Side-chain swaps in a minibinder for bleomycin resistance protein

The target is bleomycin resistance protein: MFVRNKLVPELMVTDIQTSLAFWVGCLGFNIAYQRPEDGFAYLDLNGAQVMLEQVEPNAGQWLTAELSKPFGRGINLQIDVETVAPLIEQLGVAQLQLYKACKDTWYRADDVEVGQREFIVQDPDGYLVRLVERLGERPVCSL

The starting binder is: MSNIEKAMKWWERQGGDEKDKDLAEKAAEIVDELMKGNEKNFYLFLFLFIALFKKLKKEREAKQ

In silico complex, binder last:
Amino acid sequence: MFVRNKLVPELMVTDIQTSLAFWVGCLGFNIAYQRPEDGFAYLDLNGAQVMLEQVEPNAGQWLTAELSKPFGRGINLQIDVETVAPLIEQLGVAQLQLYKACKDTWYRADDVEVGQREFIVQDPDGYLVRLVERLGERPVCSL
Amino acid sequence: MSNIEKAMKWWERQGGDEKDKDLAEKAAEIVDELMKGNEKNFYLFLFLFIALFKKLKKEREAKQ
């Protein structure tokens, strides 16, 4: 059974089919359900969930201001994935430039460091998508 | 909505010429058959096709 997250961002998009090609075709998201006649899709990738809604003039959609690309200024969506290498390869085949190249980093979280391998790409409308592979934990010092 | 209908909506939104509509629909039918109607594989194809289309358009514009 499909379980909805308590927080699910909804992204306004210029063309739902172009967005689905990126999110489903490239990033491997699944369509949990959709209303194609409304330009709407609910996506899920192992619990990472986003909704996409195609912008329609004069449709009374919830827009806080006029949209201009890149969309989503000031937001990035961090999405945990099993591995990043296949995604980077697929983006490379499509000759899409990454917003941030793949990098391993280790961050302190209390008495451990957590490792992640991440890159950032923009979706067709400019939304920043941050793909993260978790590398595990290590102690900052032995206690 | 079928994969063919989704492809035709995308093509129309990209400003596809009405005179080419039958050709575009036939191409979509062939791709859908090759993908066995699998929606995820169809979107992978569309993603790669969009990337190729944009590259060819840039190359054509660079020659003008």

Every structure and binding outcome here is a prediction from computer-built interfaces, not a measurement.

1. The binder's Arg13 forms a salt bridge with target Asp15, and its Phe47 nestles among target Ala21, Phe22, Cys26, Ala94 and Leu96. Would you keep a variant with asparagine in place of Arg13 and tryptophan in place of Phe47? Drop it; predicted binding suffers. No reliable complex emerges. Losing the charge pair may be responsible, but the swaps are not separated here.

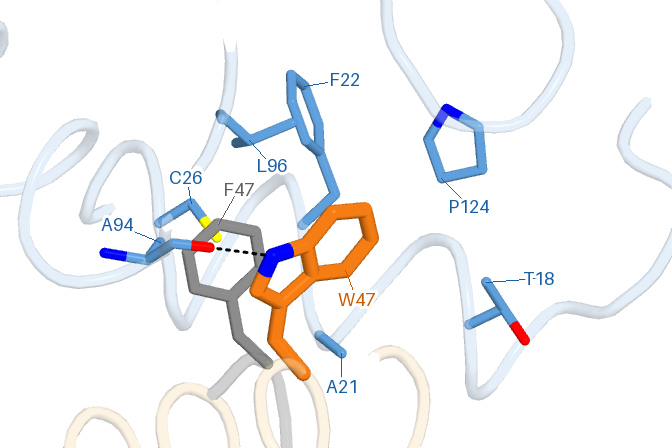
Tryptophan (orange) in place of Phe47 (gray), with target residues in blue, including Ala21, Phe22, Cys26, Ala94 and Leu96. Each close-up shows one of several predicted models, with close polar atoms joined by dashes; the text goes by what most predictions agree on, which may be fewer bonds.

2. The binder's loop residue Glu39 hydrogen-bonds to target Gln34, and its Ala51, in helix 3, touches target Ala94. Is a variant with tyrosine in place of Glu39 and aspartate in place of Ala51 worse than the start? No, it is predicted to bind better, and becomes the incumbent. Tyr39 makes no lasting contact, while Asp51 still meets Ala94. Binder Trp10 and Gln14 gain hydrogen bonds to target Asp15, as binder Met1, Lys6 and Lys40 lose contacts, suggesting a shift in how the binder sits.

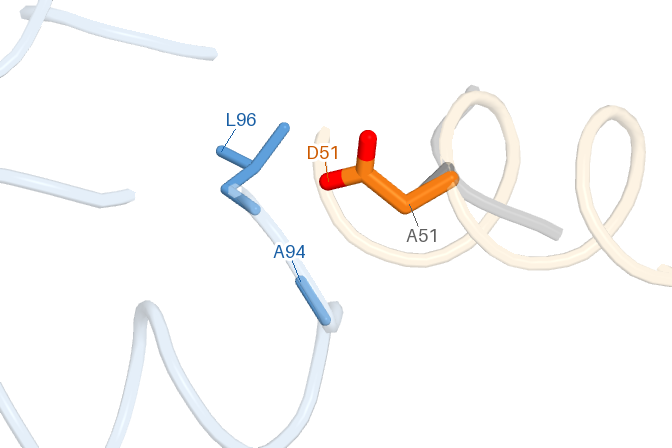
Aspartate in place of Ala51, beside target Ala94 and Leu96.

3. Neither the binder's loop residue Asp17 nor its helix 3 residue Lys57 steadily touches the target. Is a variant with glutamate in place of Asp17 and arginine in place of Lys57 worth pursuing? No, its computed binding is far worse. Both swaps preserve charge, yet the binder's placement becomes uncertain, and the contacts do not explain why.

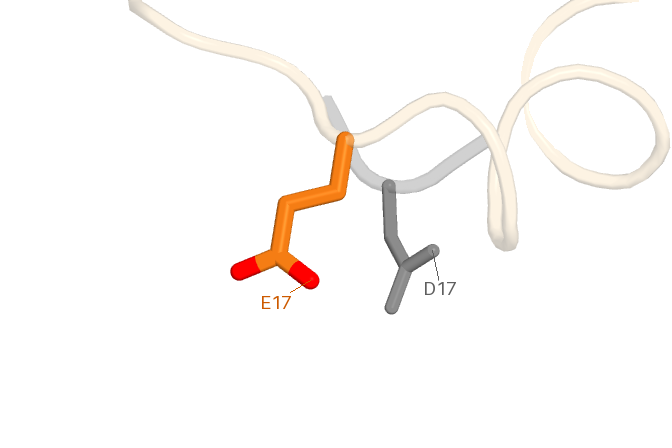
Glutamate in place of Asp17, with no target residue nearby.

4. The binder's Tyr39 has no steady partner on the target. Is glutamate in place of Tyr39 likely to gain or lose affinity? It is predicted to lose a great deal, leaving no dependable bound arrangement. Tyrosine therefore matters, at least alongside binder Asp51. Perhaps it shapes the loop or avoids an excess of negative charge.

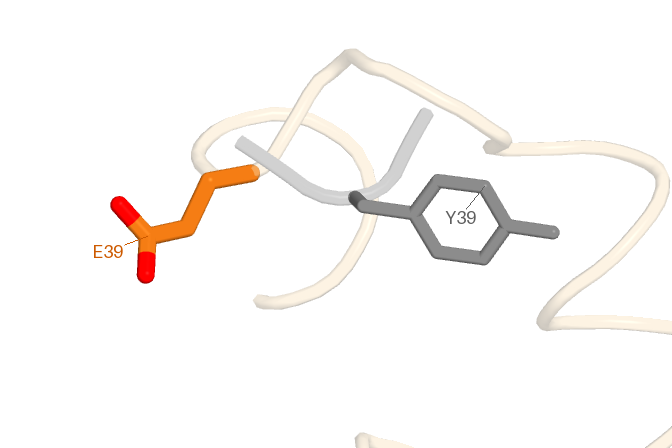
Glutamate in place of Tyr39, overlaid on the earlier design's pose, with no target residue nearby.

5. From helix 1, the binder's Arg13 pairs with target Asp15. Would alanine in place of Arg13 be expected to raise or lower binding? Lower it sharply, the prediction says. No convincing complex forms, probably because a methyl group has neither the reach nor the charge to engage the carboxylate.

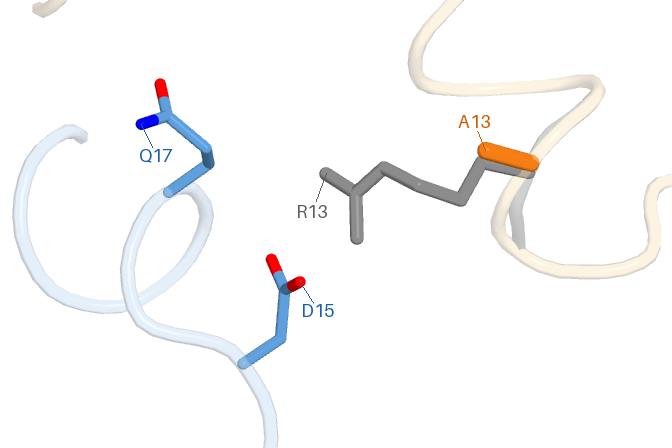
Alanine in place of Arg13, overlaid on the earlier design's pose, near target Asp15 and Gln17.

6. The binder's Asp17 has no regular target contact, while its Asp51 rests on target Ala94. Would you keep or drop a variant with glutamate in place of Asp17 and alanine in place of Asp51? Keep it; modelled binding improves, and both swaps enter the incumbent. Glu17 stays clear of the target, and Ala51 touches Ala94. Alanine plausibly suits that nonpolar spot better, though neither swap is isolated. Glutamate's acceptance here casts suspicion on binder Arg57 in the third variant.

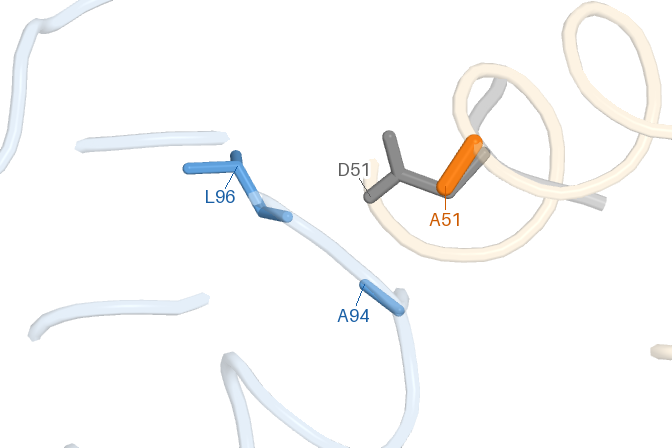
Alanine in place of Asp51, beside target Ala94 and Leu96.

7. In helix 3, the binder's Lys55 lies against target Gln95 and hydrogen-bonds to it. Is a variant with glutamine in place of Lys55 worse than the incumbent? No, its predicted binding is about equal, and the incumbent stays. The new side chain only grazes Gln95, so the lysine's hydrogen bond seems to contribute little.

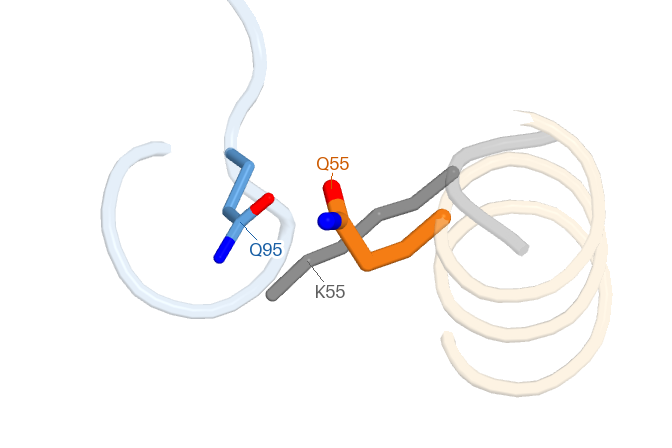
Glutamine in place of Lys55, beside target Gln95.

8. The binder's Gln14, in helix 1, hydrogen-bonds to target Asp15. Is arginine in place of Gln14 worth pursuing? Not for binding, which is computed to stay about level. Arg14 leans on Asp15 without forming a salt bridge. Binder Leu48 picks up target Ala94, while binder Trp10 loses its hydrogen bond to target Thr18, so gains and losses may cancel.

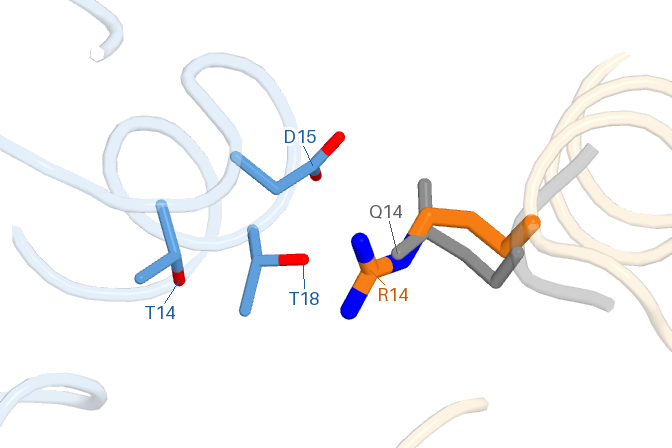
Arginine in place of Gln14, near target Thr14, Asp15 and Thr18.

9. The binder's Phe42, in helix 3, just brushes target Gln17. Is leucine in place of Phe42 likely to gain or lose affinity? A large loss is predicted, with no trustworthy docking. So faint a contact hardly explains that; the ring may instead support the binder's own fold.

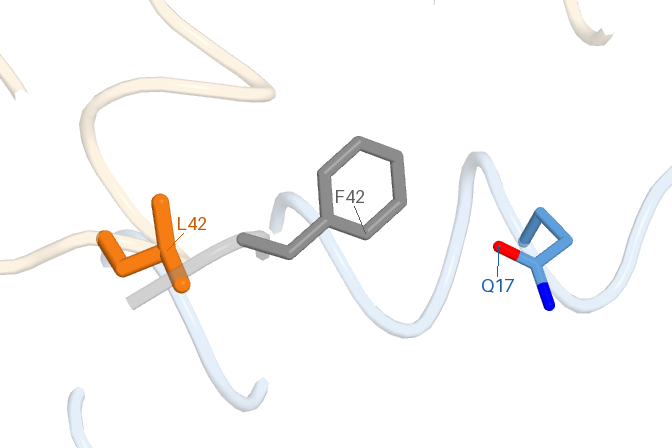
Leucine in place of Phe42, overlaid on the earlier design's pose, near target Gln17.

10. The binder's Gln14 bonds to target Asp15, and its Leu46, in helix 3, presses against target Gln17 and Ala21. Would methionine in place of Gln14 and valine in place of Leu46 raise or lower binding? Lower it greatly, by prediction. The bound position is unresolved. Methionine cannot donate glutamine's hydrogen bond and valine is shorter than leucine, so either could be responsible.

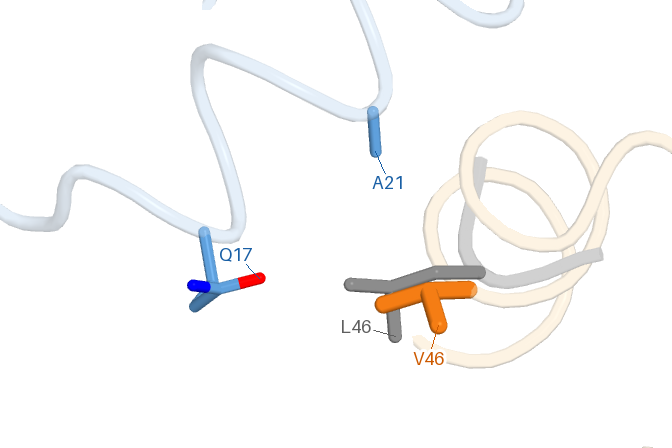
Valine in place of Leu46, beside target Gln17 and Ala21.

11. Further along helix 3, the binder's Ile50 rests against target Thr18. Would you keep or drop aspartate in place of Ile50? Drop it; computed binding suffers badly, and no credible complex remains. A carboxylate is costly to withdraw from water, which probably makes it a poor substitute for this nonpolar contact.

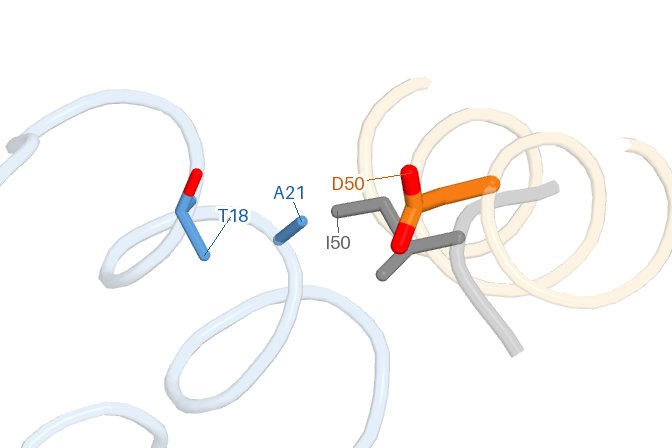
Aspartate in place of Ile50, near target Thr18 and Ala21.

12. The binder's Leu34, in helix 2, makes no consistent target contact. Is a variant with glutamate in place of Leu34 worse than the incumbent? No, it is predicted to bind better, and takes over. Glu34 also lacks a target partner, but binder Tyr43 gains packing against target Gln17. The benefit looks indirect, perhaps through how the helices settle together.

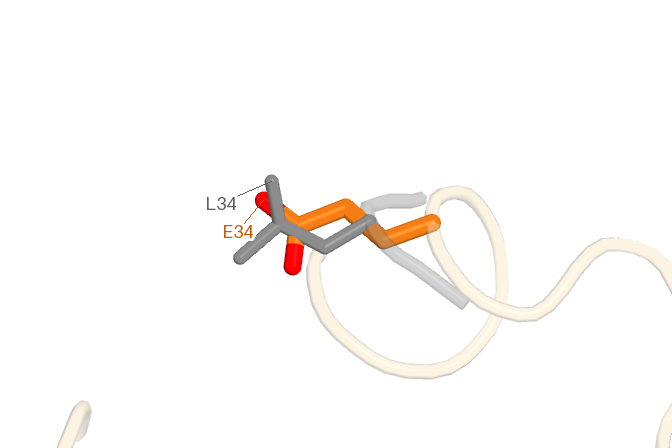
Glutamate in place of Leu34, with no target residue nearby.

13. The binder's Leu46 still spans target Gln17 and Ala21. Is valine in place of Leu46, on its own, worth pursuing? No, modelled binding is far worse. Val46 reaches only Ala21. Binder Trp10 now touches target Gln17 but loses its hydrogen bond to target Thr18. The binder's Arg13 salt bridge and Tyr43 hydrogen bond also disappear. The shorter, beta-branched side chain seems to unsettle the surrounding polar contacts.

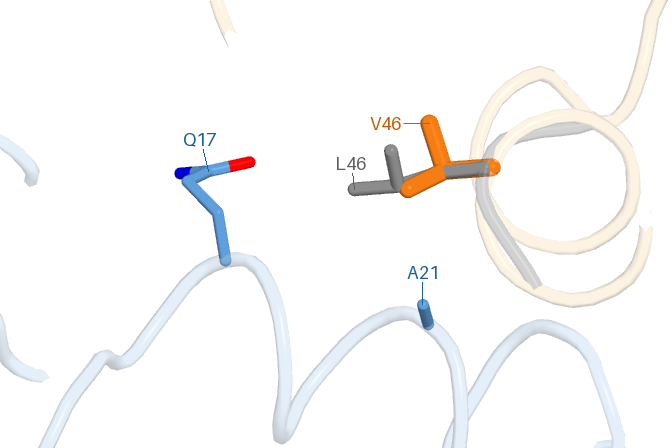
Valine in place of Leu46, with target Gln17 and Ala21.

14. The binder's Ala7, in helix 1, has no steady target partner, whereas its Leu46 meets target Gln17 and Ala21. Is a variant with isoleucine in place of Ala7 and tyrosine in place of Leu46 likely to gain or lose affinity? It is expected to lose heavily, and cannot be placed reliably. Added bulk could crowd the interface, the binder's fold, or both.

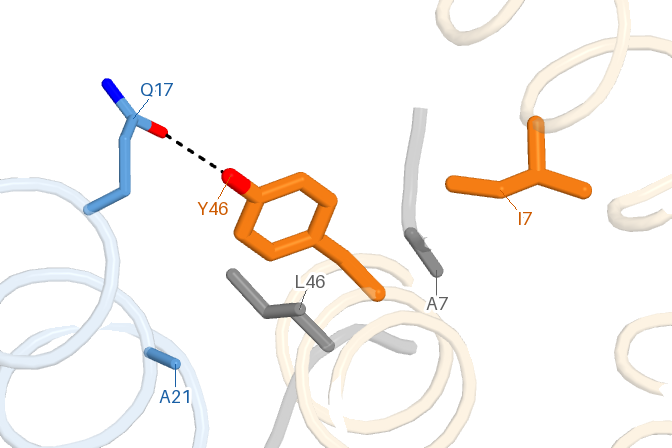
Tyrosine in place of Leu46 and isoleucine in place of Ala7, with target Gln17 and Ala21.

15. Beside the binder's Leu46, which covers target Gln17 and Ala21, its Phe47 fills the target pocket lined by Ala21, Phe22, Cys26, Ala94 and Leu96. Would phenylalanine in place of Leu46 and tyrosine in place of Phe47 raise or lower binding? Lower it steeply, according to the prediction. No clear binding mode survives. Crowding at 46 and a buried hydroxyl at 47 are both plausible causes.

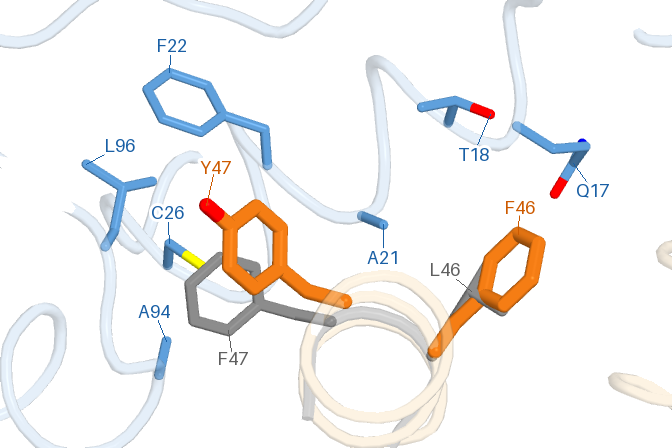
Tyrosine in place of Phe47 and phenylalanine in place of Leu46, among target residues including Gln17, Ala21, Phe22 and Leu96.

16. In helix 3, the binder's Leu44 touches target Gly25, and its Phe47 occupies that same pocket. Would you keep or drop arginine in place of Leu44 with tryptophan in place of Phe47? Either way; predicted binding hardly shifts, so the incumbent stays. Arg44 hydrogen-bonds to target Gln90 and the Gly25 backbone. Trp47 keeps the pocket contacts, adds target Gly25 and Leu91, and bonds to the Gln90 backbone. Other contacts appear too, but binder Trp10 loses its bond to target Asp15, and binder Tyr43 loses its bond to target Gln17 and its contact with Ala21. These losses may offset the gains.

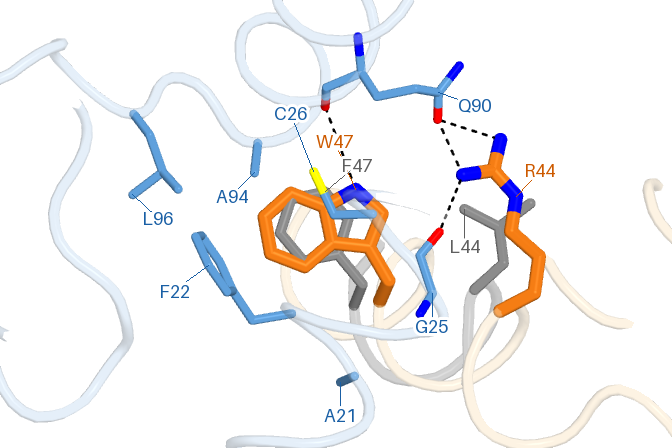
Tryptophan in place of Phe47 and arginine in place of Leu44, among target residues including Phe22, Gly25, Gln90 and Leu96.

17. The binder's Phe47 lies in a largely nonpolar hollow that includes target Phe22. Is a variant with only tyrosine in place of Phe47 worse than the incumbent? Yes, its computed binding is worse. Tyr47 keeps target Ala21, Cys26, Ala94 and Leu96 but loses Phe22, and binder Tyr43 lets go of target Gln17. Since tryptophan can be accommodated, the likelier problem is the hydroxyl rather than overall size.

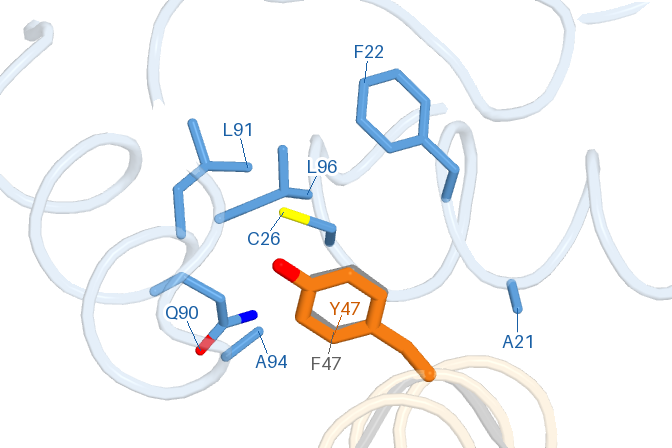
Tyrosine in place of Phe47, among target residues including Ala21, Phe22, Cys26, Ala94 and Leu96.

18. The binder's Arg13 holds its salt bridge with target Asp15. Is leucine in place of Arg13 worth pursuing? No, it is predicted to bind far worse. Leu13 finds no stable partner, binder Trp10 moves from target Thr18 to Gln17, and binder Tyr43 loses its packing there. Together with the alanine result, this suggests that the salt bridge anchors neighbouring contacts.

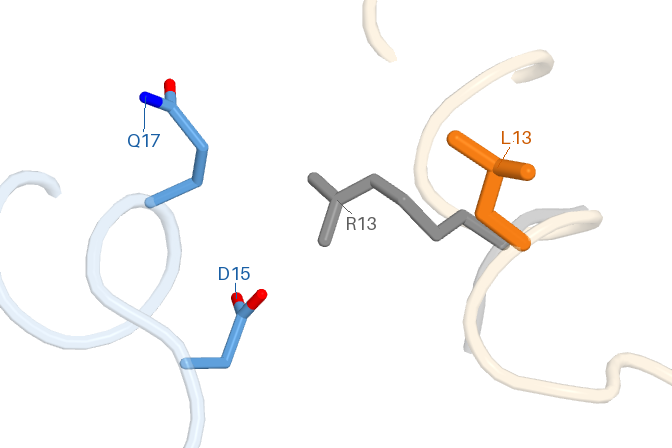
Leucine in place of Arg13, near target Asp15 and Gln17.

The best design overall is the twelfth variant: MSNIEKAMKWWERQGGEEKDKDLAEKAAEIVDEEMKGNYKNFYLFLFLFIALFKKLKKEREAKQ

It carries glutamate in place of Asp17, glutamate in place of Leu34 and tyrosine in place of Glu39. Its interface is modelled with confidence, and its predicted binding is far better than the start's, although none of these residues steadily touches the target.

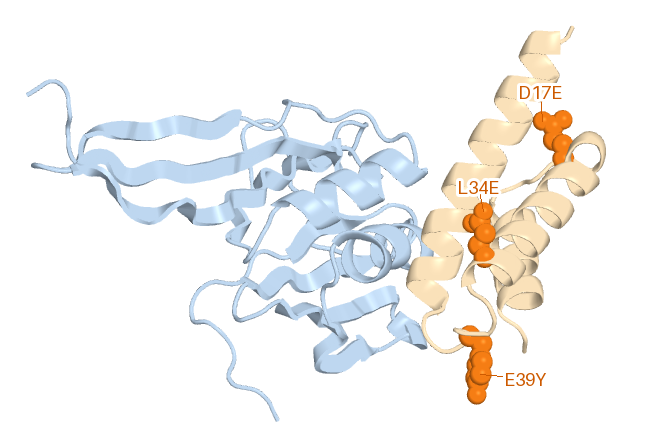
The final complex, with the target pale blue, the binder pale orange and side chains that differ from the start as orange spheres.

What, then, does this target want? On binder helix 1, the predictions favor arginine at 13 to pair with target Asp15, with Trp10 hydrogen-bonding to target Asp15 and Thr18. On helix 3, they favor Tyr43 lying across target Gln17, Leu20, Ala21, Val24 and Ile31, leucine at 46 against target Gln17 and Ala21, and phenylalanine at 47 in the nonpolar pocket. Tryptophan there does about as well when paired with arginine at 44. Alanine at 51 appears to suit target Ala94, and binder positions 14 and 55 allow some latitude.

The predictions argue against an uncharged residue at binder position 13, leucine at 42, valine and possibly aromatics at 46, tyrosine at 47 and aspartate at 50. They also favor looking beyond the contact surface, where the binder's Glu34 and Tyr39 appear to help indirectly.